The starting design was an 82-residue minibinder that lay against a largely helical face of a bacterial DUF86 domain-containing protein. Nothing was measured in the laboratory: the structures and all effects on binding came from a model.

Target sequence: MSASSDLKSQVMKSLLQAKSHLEYSFKKVQKIPLSSENLTEEQLETLESFSSRFARLSDMIISKYFRLLLKEKDPAYQGSVLDILNQAEKYGWIEDAKIWKRIRELRNVAAHEYEASNYKQLYTELIQLTPHLLKVSVDL

Starting binder sequence: QYDINDPDIDVHPSHAERRRLKKEAEKQGSPDAAFRLLRFFLDYVQDMKELGSQEKDKEVFEYLTEKVEFYYNLFKELEAQQ

Backbone model:
Amino acid sequence: MSASSDLKSQVMKSLLQAKSHLEYSFKKVQKIPLSSENLTEEQLETLESFSSRFARLSDMIISKYFRLLLKEKDPAYQGSVLDILNQAEKYGWIEDAKIWKRIRELRNVAAHEYEASNYKQLYTELIQLTPHLLKVSVDL
Amino acid sequence: QYDINDPDIDVHPSHAERRRLKKEAEKQGSPDAAFRLLRFFLDYVQDMKELGSQEKDKEVFEYLTEKVEFYYNLFKELEAQQ
């Protein structure tokens, strides 16, 4: 029984599930007219689920999956999020660390419960960046 | 009893779970729920500091910092009642 192999398998299964959840919400939010002034409660709930799933998949990719892959190369690895993203770019796991820095920033912005009337810019950018999360390969 | 660095605490709860924890902490007086929310918001504040995005996203940083302070104080109050 290999604890390291079992951990990686569990992380990959969780990533696939989180990816599936984000894909579902991603399809739904693209149908929401973000320019509308009066979104329904159901539409607002869909937006909240989408941003939550965006944040969760982002965390699982960077903080768990990429970190696990880097520790396979160097068991003493203890890099920051920015270090992880730079290494991921170097190994070709992501195309551009600057895009992924923005993904991480949006994950933080999305935690804000807005009193503001206009979420349009946030959700537009989340939608624009979601394909970068969804195309990360979990098959080796 | 309450370890802010406990790796077993899930810091990434769903939106629905966060709403439940909020009710449990604020309405039912659960120190466990307050602690989990404290841990969640603290993680986001620390991430913004690491990214250096505090000025770029100042409103968000102020909001998250306020939430850390709120749930820290709530947790300490509820913990003292045990």

The binder's second helix ran along target residues R104 to A111 and reached S80 to L82. Its first helix and the preceding loop met target E48, R56 and D59, while its third helix rested on target V109 and H112. Each step made one substitution in the running best, initially this design.

The first step, H12F, was predicted to weaken binding. This loop histidine had rested against target D59, hydrogen bonding to it and, through a backbone interaction, to target R56. The variant could not be placed reliably, but phenylalanine has no polar group to offer an aspartate.

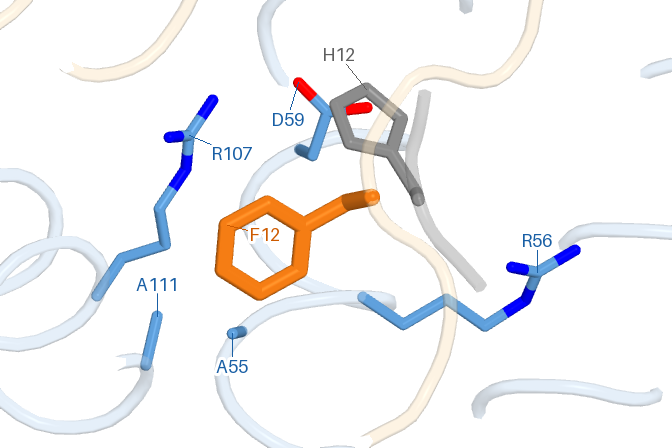
H12F near target R56 and D59, with the old side chain in gray, the new one in orange and target residues in blue. Only one of the repeated predictions is pictured each time, with dashes for its possible hydrogen bonds; a bond that most other predictions lack is treated as absent in the text.

K56T, in the loop after the second helix, was expected to reduce affinity. The lysine had formed a salt bridge with target E105 while lying near the like-charged target R102. Threonine made no lasting contact, suggesting that the bridge had been worth the repulsion.

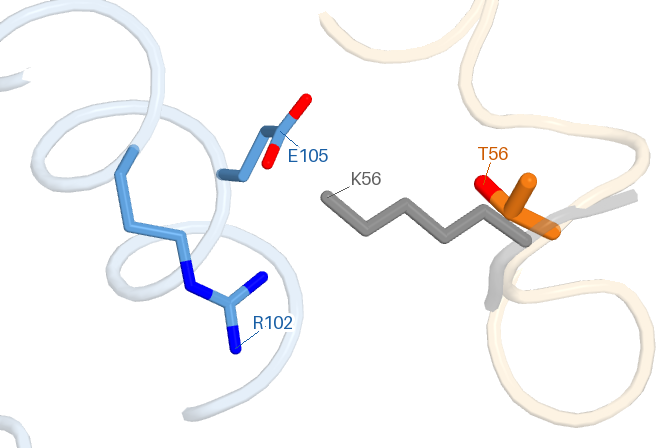
K56T beside target R102 and E105.

D47Y, in the second helix, was predicted to be strongly deleterious. The aspartate had paired with target R104 and R107 and hydrogen bonded to target N108. No dependable arrangement emerged for the variant; a bulky, uncharged ring probably suited this basic site poorly.

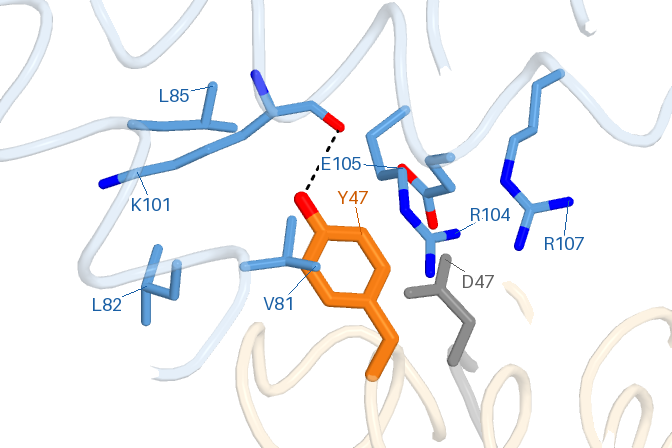
D47Y among target V81, L82, R104 and R107.

With Y63R, in the third helix, the design was less likely to bind, by the model. The tyrosine had leaned on target H112. Losing that aromatic contact may have mattered, although the variant's position was too uncertain to show what arginine did instead.

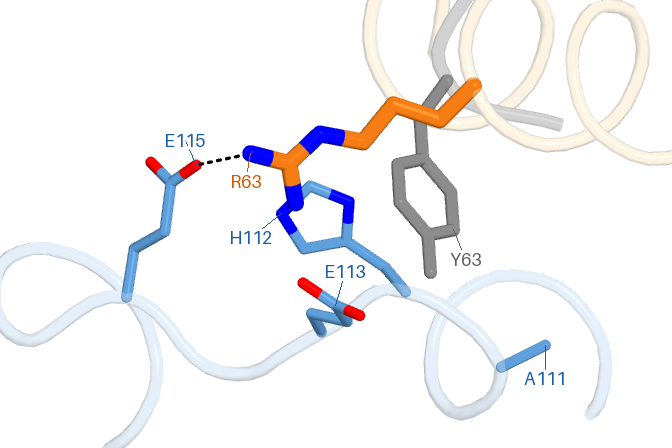
Y63R near target H112 and E115.

K56R was predicted to impair binding. Arginine retained the charge that had paired lysine with target E105, yet the complex was not confidently modelled. Taken with K56T, this suggested that both the charge and the shape of lysine mattered beside target R102.

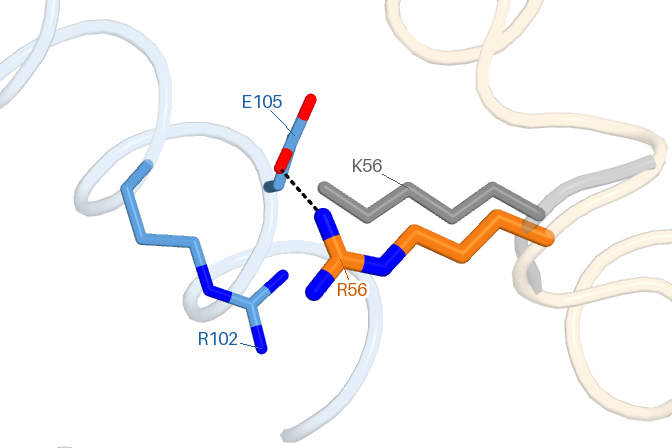
K56R with target R102 and E105.

Y44W, in the second helix, was predicted to be deleterious. Tryptophan kept the tyrosine's packing against target R107, N108 and A111 and added a hydrogen bond to N108. The contacts therefore did not explain the loss, though the larger ring may have been harder to accommodate.

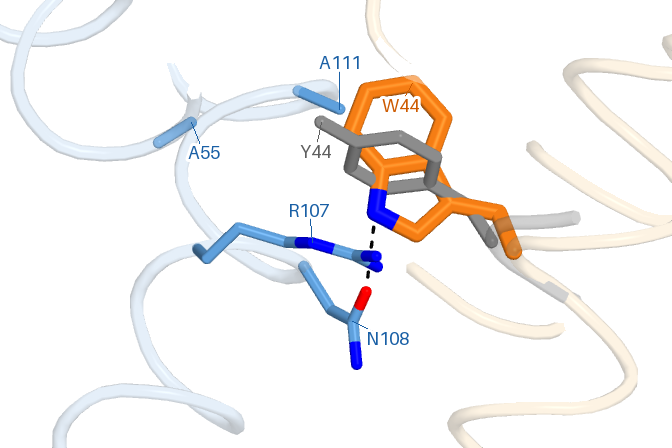
Y44W against target R107, N108 and A111.

E50W, further along that helix, was expected to lower affinity. The glutamate had touched target S80 and hydrogen bonded to the backbone of target V81. Tryptophan's side chain cannot accept a bond from a backbone amide as a carboxylate can, a plausible cause, although the new geometry remained unresolved.

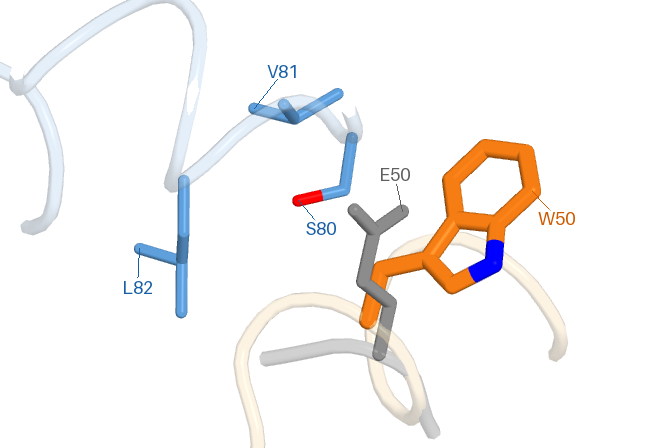
E50W beside target S80, V81 and L82.

H15F, in the first helix, was predicted to be neutral. Phenylalanine lost the histidine's hydrogen bond to target E48 but still lay against that residue, so a ring appeared to be sufficient there. The substitution was not kept.

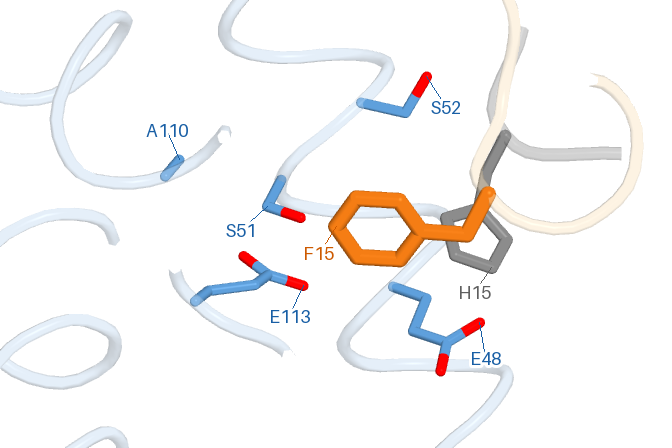
H15F near target E48, S52 and E113.

D47N was predicted to weaken binding. Asparagine nearly matches aspartate in size and can still hydrogen bond, but cannot form salt bridges with target R104 and R107. Although the variant's placement was uncertain, the result pointed to charge as important, with bulk perhaps explaining the heavier penalty of D47Y.

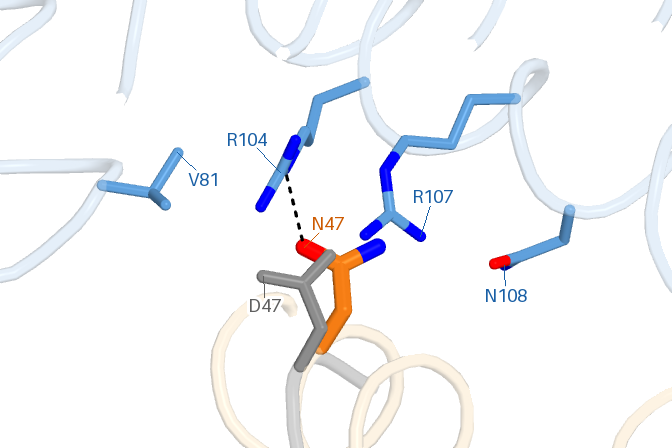
D47N among target R104, R107 and N108.

Y44R was predicted to strengthen binding greatly, and it became the running best. Arginine retained packing on target N108 and A111, but the tyrosine's packing on target R107 gave way to a close approach of like charges. Elsewhere, binder H12 gained contact with target A55 and R56. The local contacts did not account for so large a gain. One inference, consistent with Y44W, is that a flexible chain in place of a rigid ring let the binder settle more favorably.

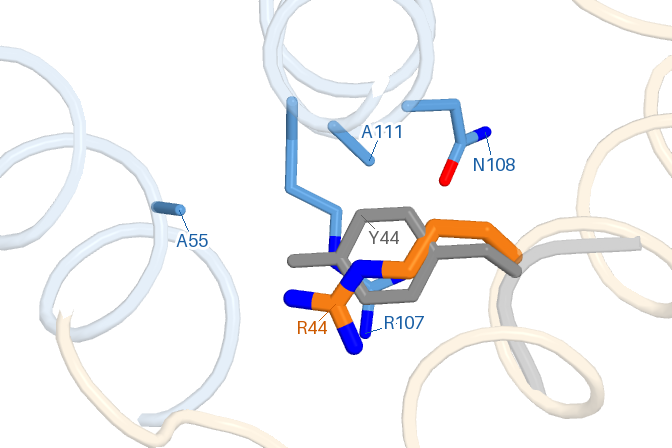
Y44R with target A55, R107, N108 and A111.

On this new background, R18K in the first helix was expected to leave affinity essentially unchanged, and it was set aside. Lysine preserved the arginine's salt bridge with target E113. Binder R19 lost its bridge to target E48 while binder D57 gained one to target R102, changes that may have offset each other.

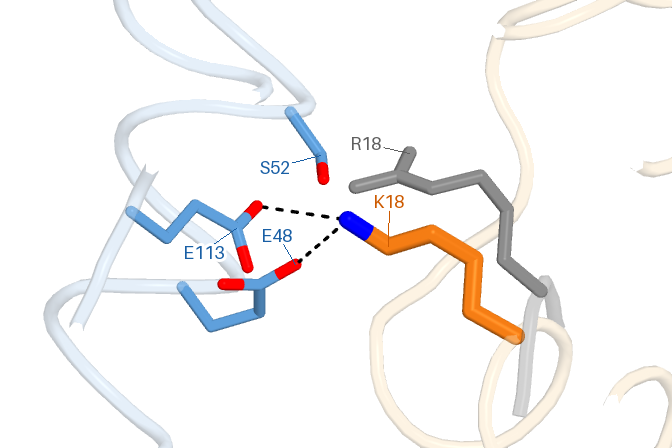
R18K near target E48 and E113.

V60Q, in the third helix, was predicted to impair binding. Glutamine maintained the valine's contacts with target V109 and H112 and added a hydrogen bond to target N118. However, binder E59 parted from target H112, and binder Y63 from target E115, so the longer side chain may have displaced its neighbors.

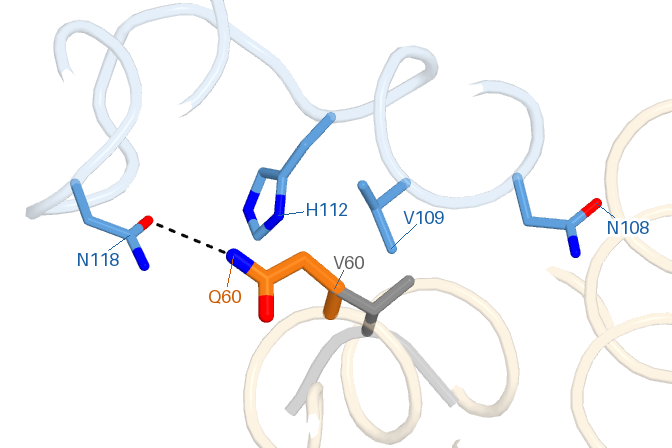
V60Q beside target V109, H112 and N118.

L51W, in the second helix, made the design far less likely to bind, by the model. Leucine had nestled among target L82, R104 and E105. Tryptophan gave up E105 and extended to target V81, L85 and K101, while binder H12 gained a backbone hydrogen bond to target S52. The broader contact may have come at the price of forcing a large ring into a space suited to leucine.

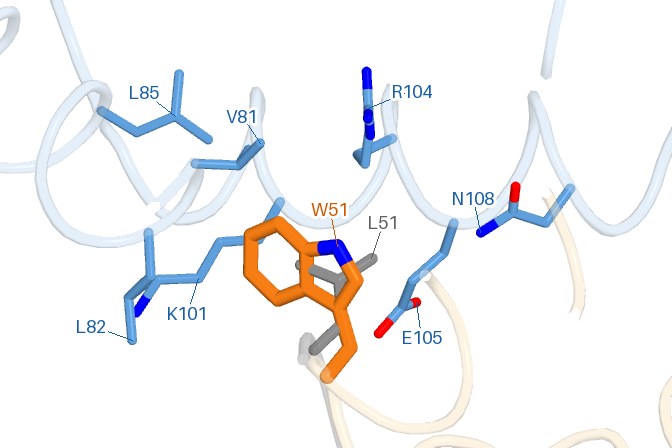
L51W among target V81, L82, L85, K101 and R104.

D57G was expected to reduce affinity. This loop aspartate had rested on target V109, whereas glycine held no stable contact, and binder Y63 lost touch with target E115. Glycine may also have loosened the loop leading into the third helix.

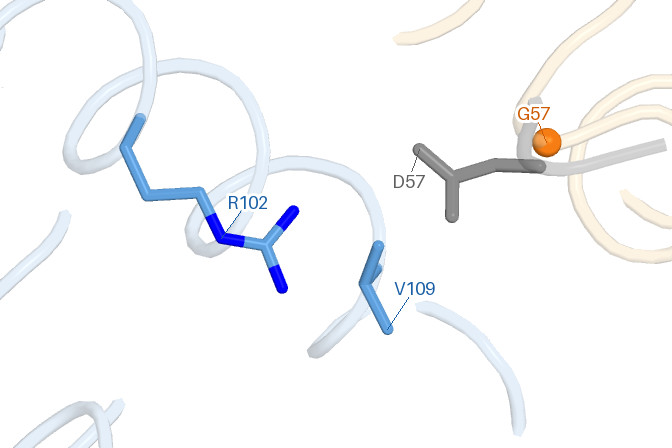
D57G near target R102 and V109.

M48Y, in the second helix, was predicted to be deleterious. Both side chains lay against target N108, and the variant gained contacts from binder L51, S53 and D57 to target K101, E105 and R102, respectively. These additions left the outcome unexplained.

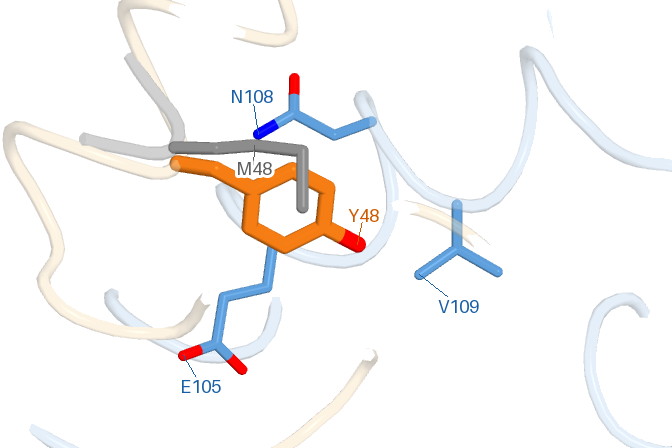
M48Y against target E105, N108 and V109.

For E59T, in the third helix, the predicted effect was neutral, and glutamate was retained. It had packed against target H112, which threonine only grazed, so this contact probably contributed little.

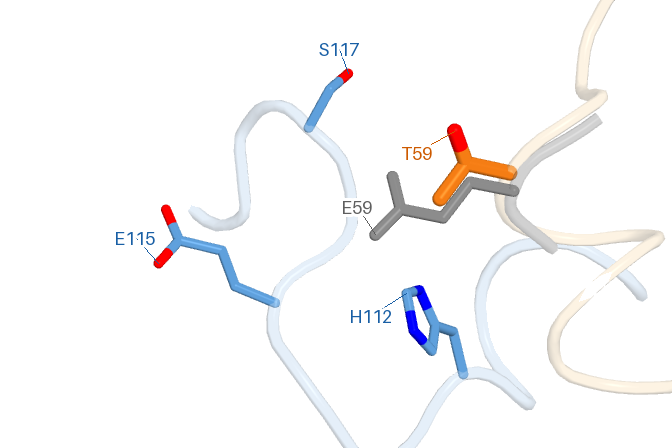
E59T beside target H112, E115 and S117.

H12S was predicted to improve binding and joined Y44R in the running best. Serine kept both the hydrogen bond to target D59 and the backbone bond to target R56, while shedding the histidine's packing on target A55, R56 and D59. Read alongside H12F, which was tried before Y44R, this suggested that the site needed a hydrogen-bonding group and accommodated a small one more easily.

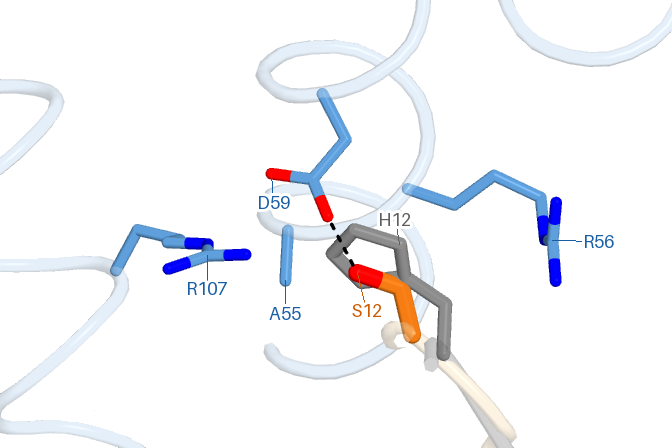
H12S with target A55, R56 and D59.

V60A was expected to have little effect on affinity and was not carried forward. Alanine still touched target V109 but no longer reached target H112. Binder H15 gained a hydrogen bond to target E113, while binder S12, R44 and D47 lost their respective links to target R56, A111 and R107. Why these losses were tolerated was unclear, but position 60 seemed to accept shortening better than a longer, polar side chain.

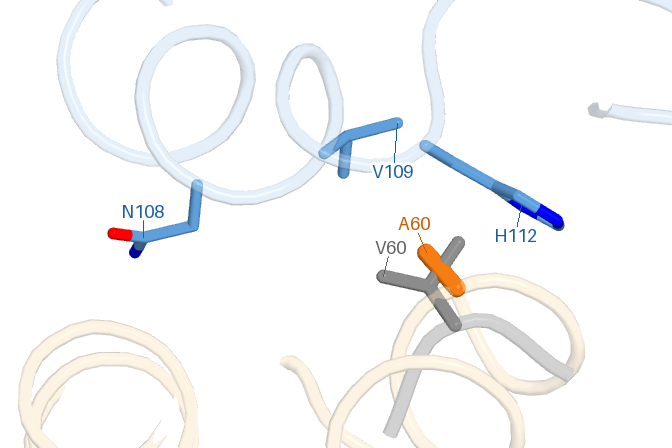
V60A near target V109 and H112.

S53T, in the loop after the second helix, was predicted to be neutral, leaving the running best as it was. Serine and threonine both lay against target E105, and the extra methyl group apparently added nothing.

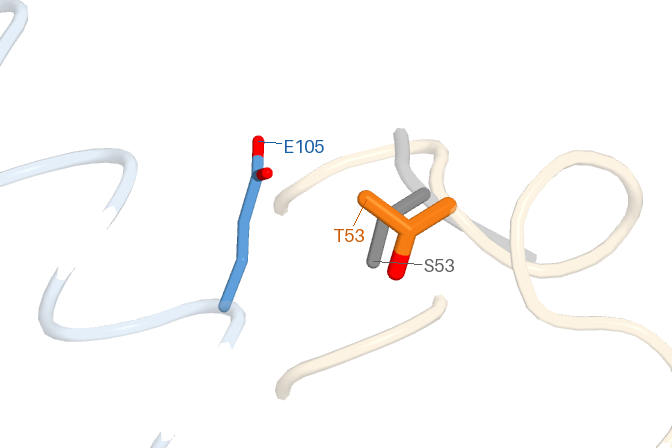
S53T beside target E105.

The best design overall therefore carried Y44R and H12S. It was predicted to bind far better than the starting design, and its interface was modelled with confidence.

Final binder sequence: QYDINDPDIDVSPSHAERRRLKKEAEKQGSPDAAFRLLRFFLDRVQDMKELGSQEKDKEVFEYLTEKVEFYYNLFKELEAQQ

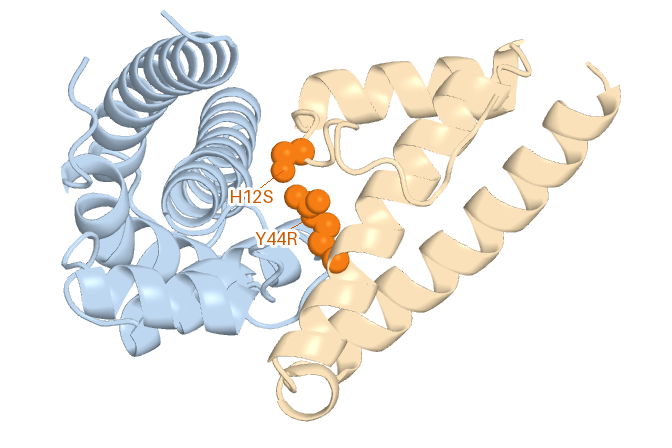
The final complex, with the target in pale blue, the binder in pale orange and the side chains changed by H12S and Y44R as orange spheres.

Against this target, the predictions favored an interface centered on the binder's second helix: a negative charge at 47 for target R104 and R107, a hydrogen-bond acceptor at 50 for the backbone of target V81, leucine at 51 against target L82, and flexible arginine and methionine at 44 and 48 over target N108. Around this core they favored a small polar residue at binder position 12 for target D59, lysine at 56 for target E105, aspartate over glycine at 57, a compact nonpolar residue at 60 on target V109, and tyrosine over arginine at 63 beside target H112. Binder positions 15, 18, 53 and 59 each tolerated the one alternative tried. The predictions argued most clearly against removing the charge at 47 and against introducing large aromatic side chains along the second helix, even where these added contacts.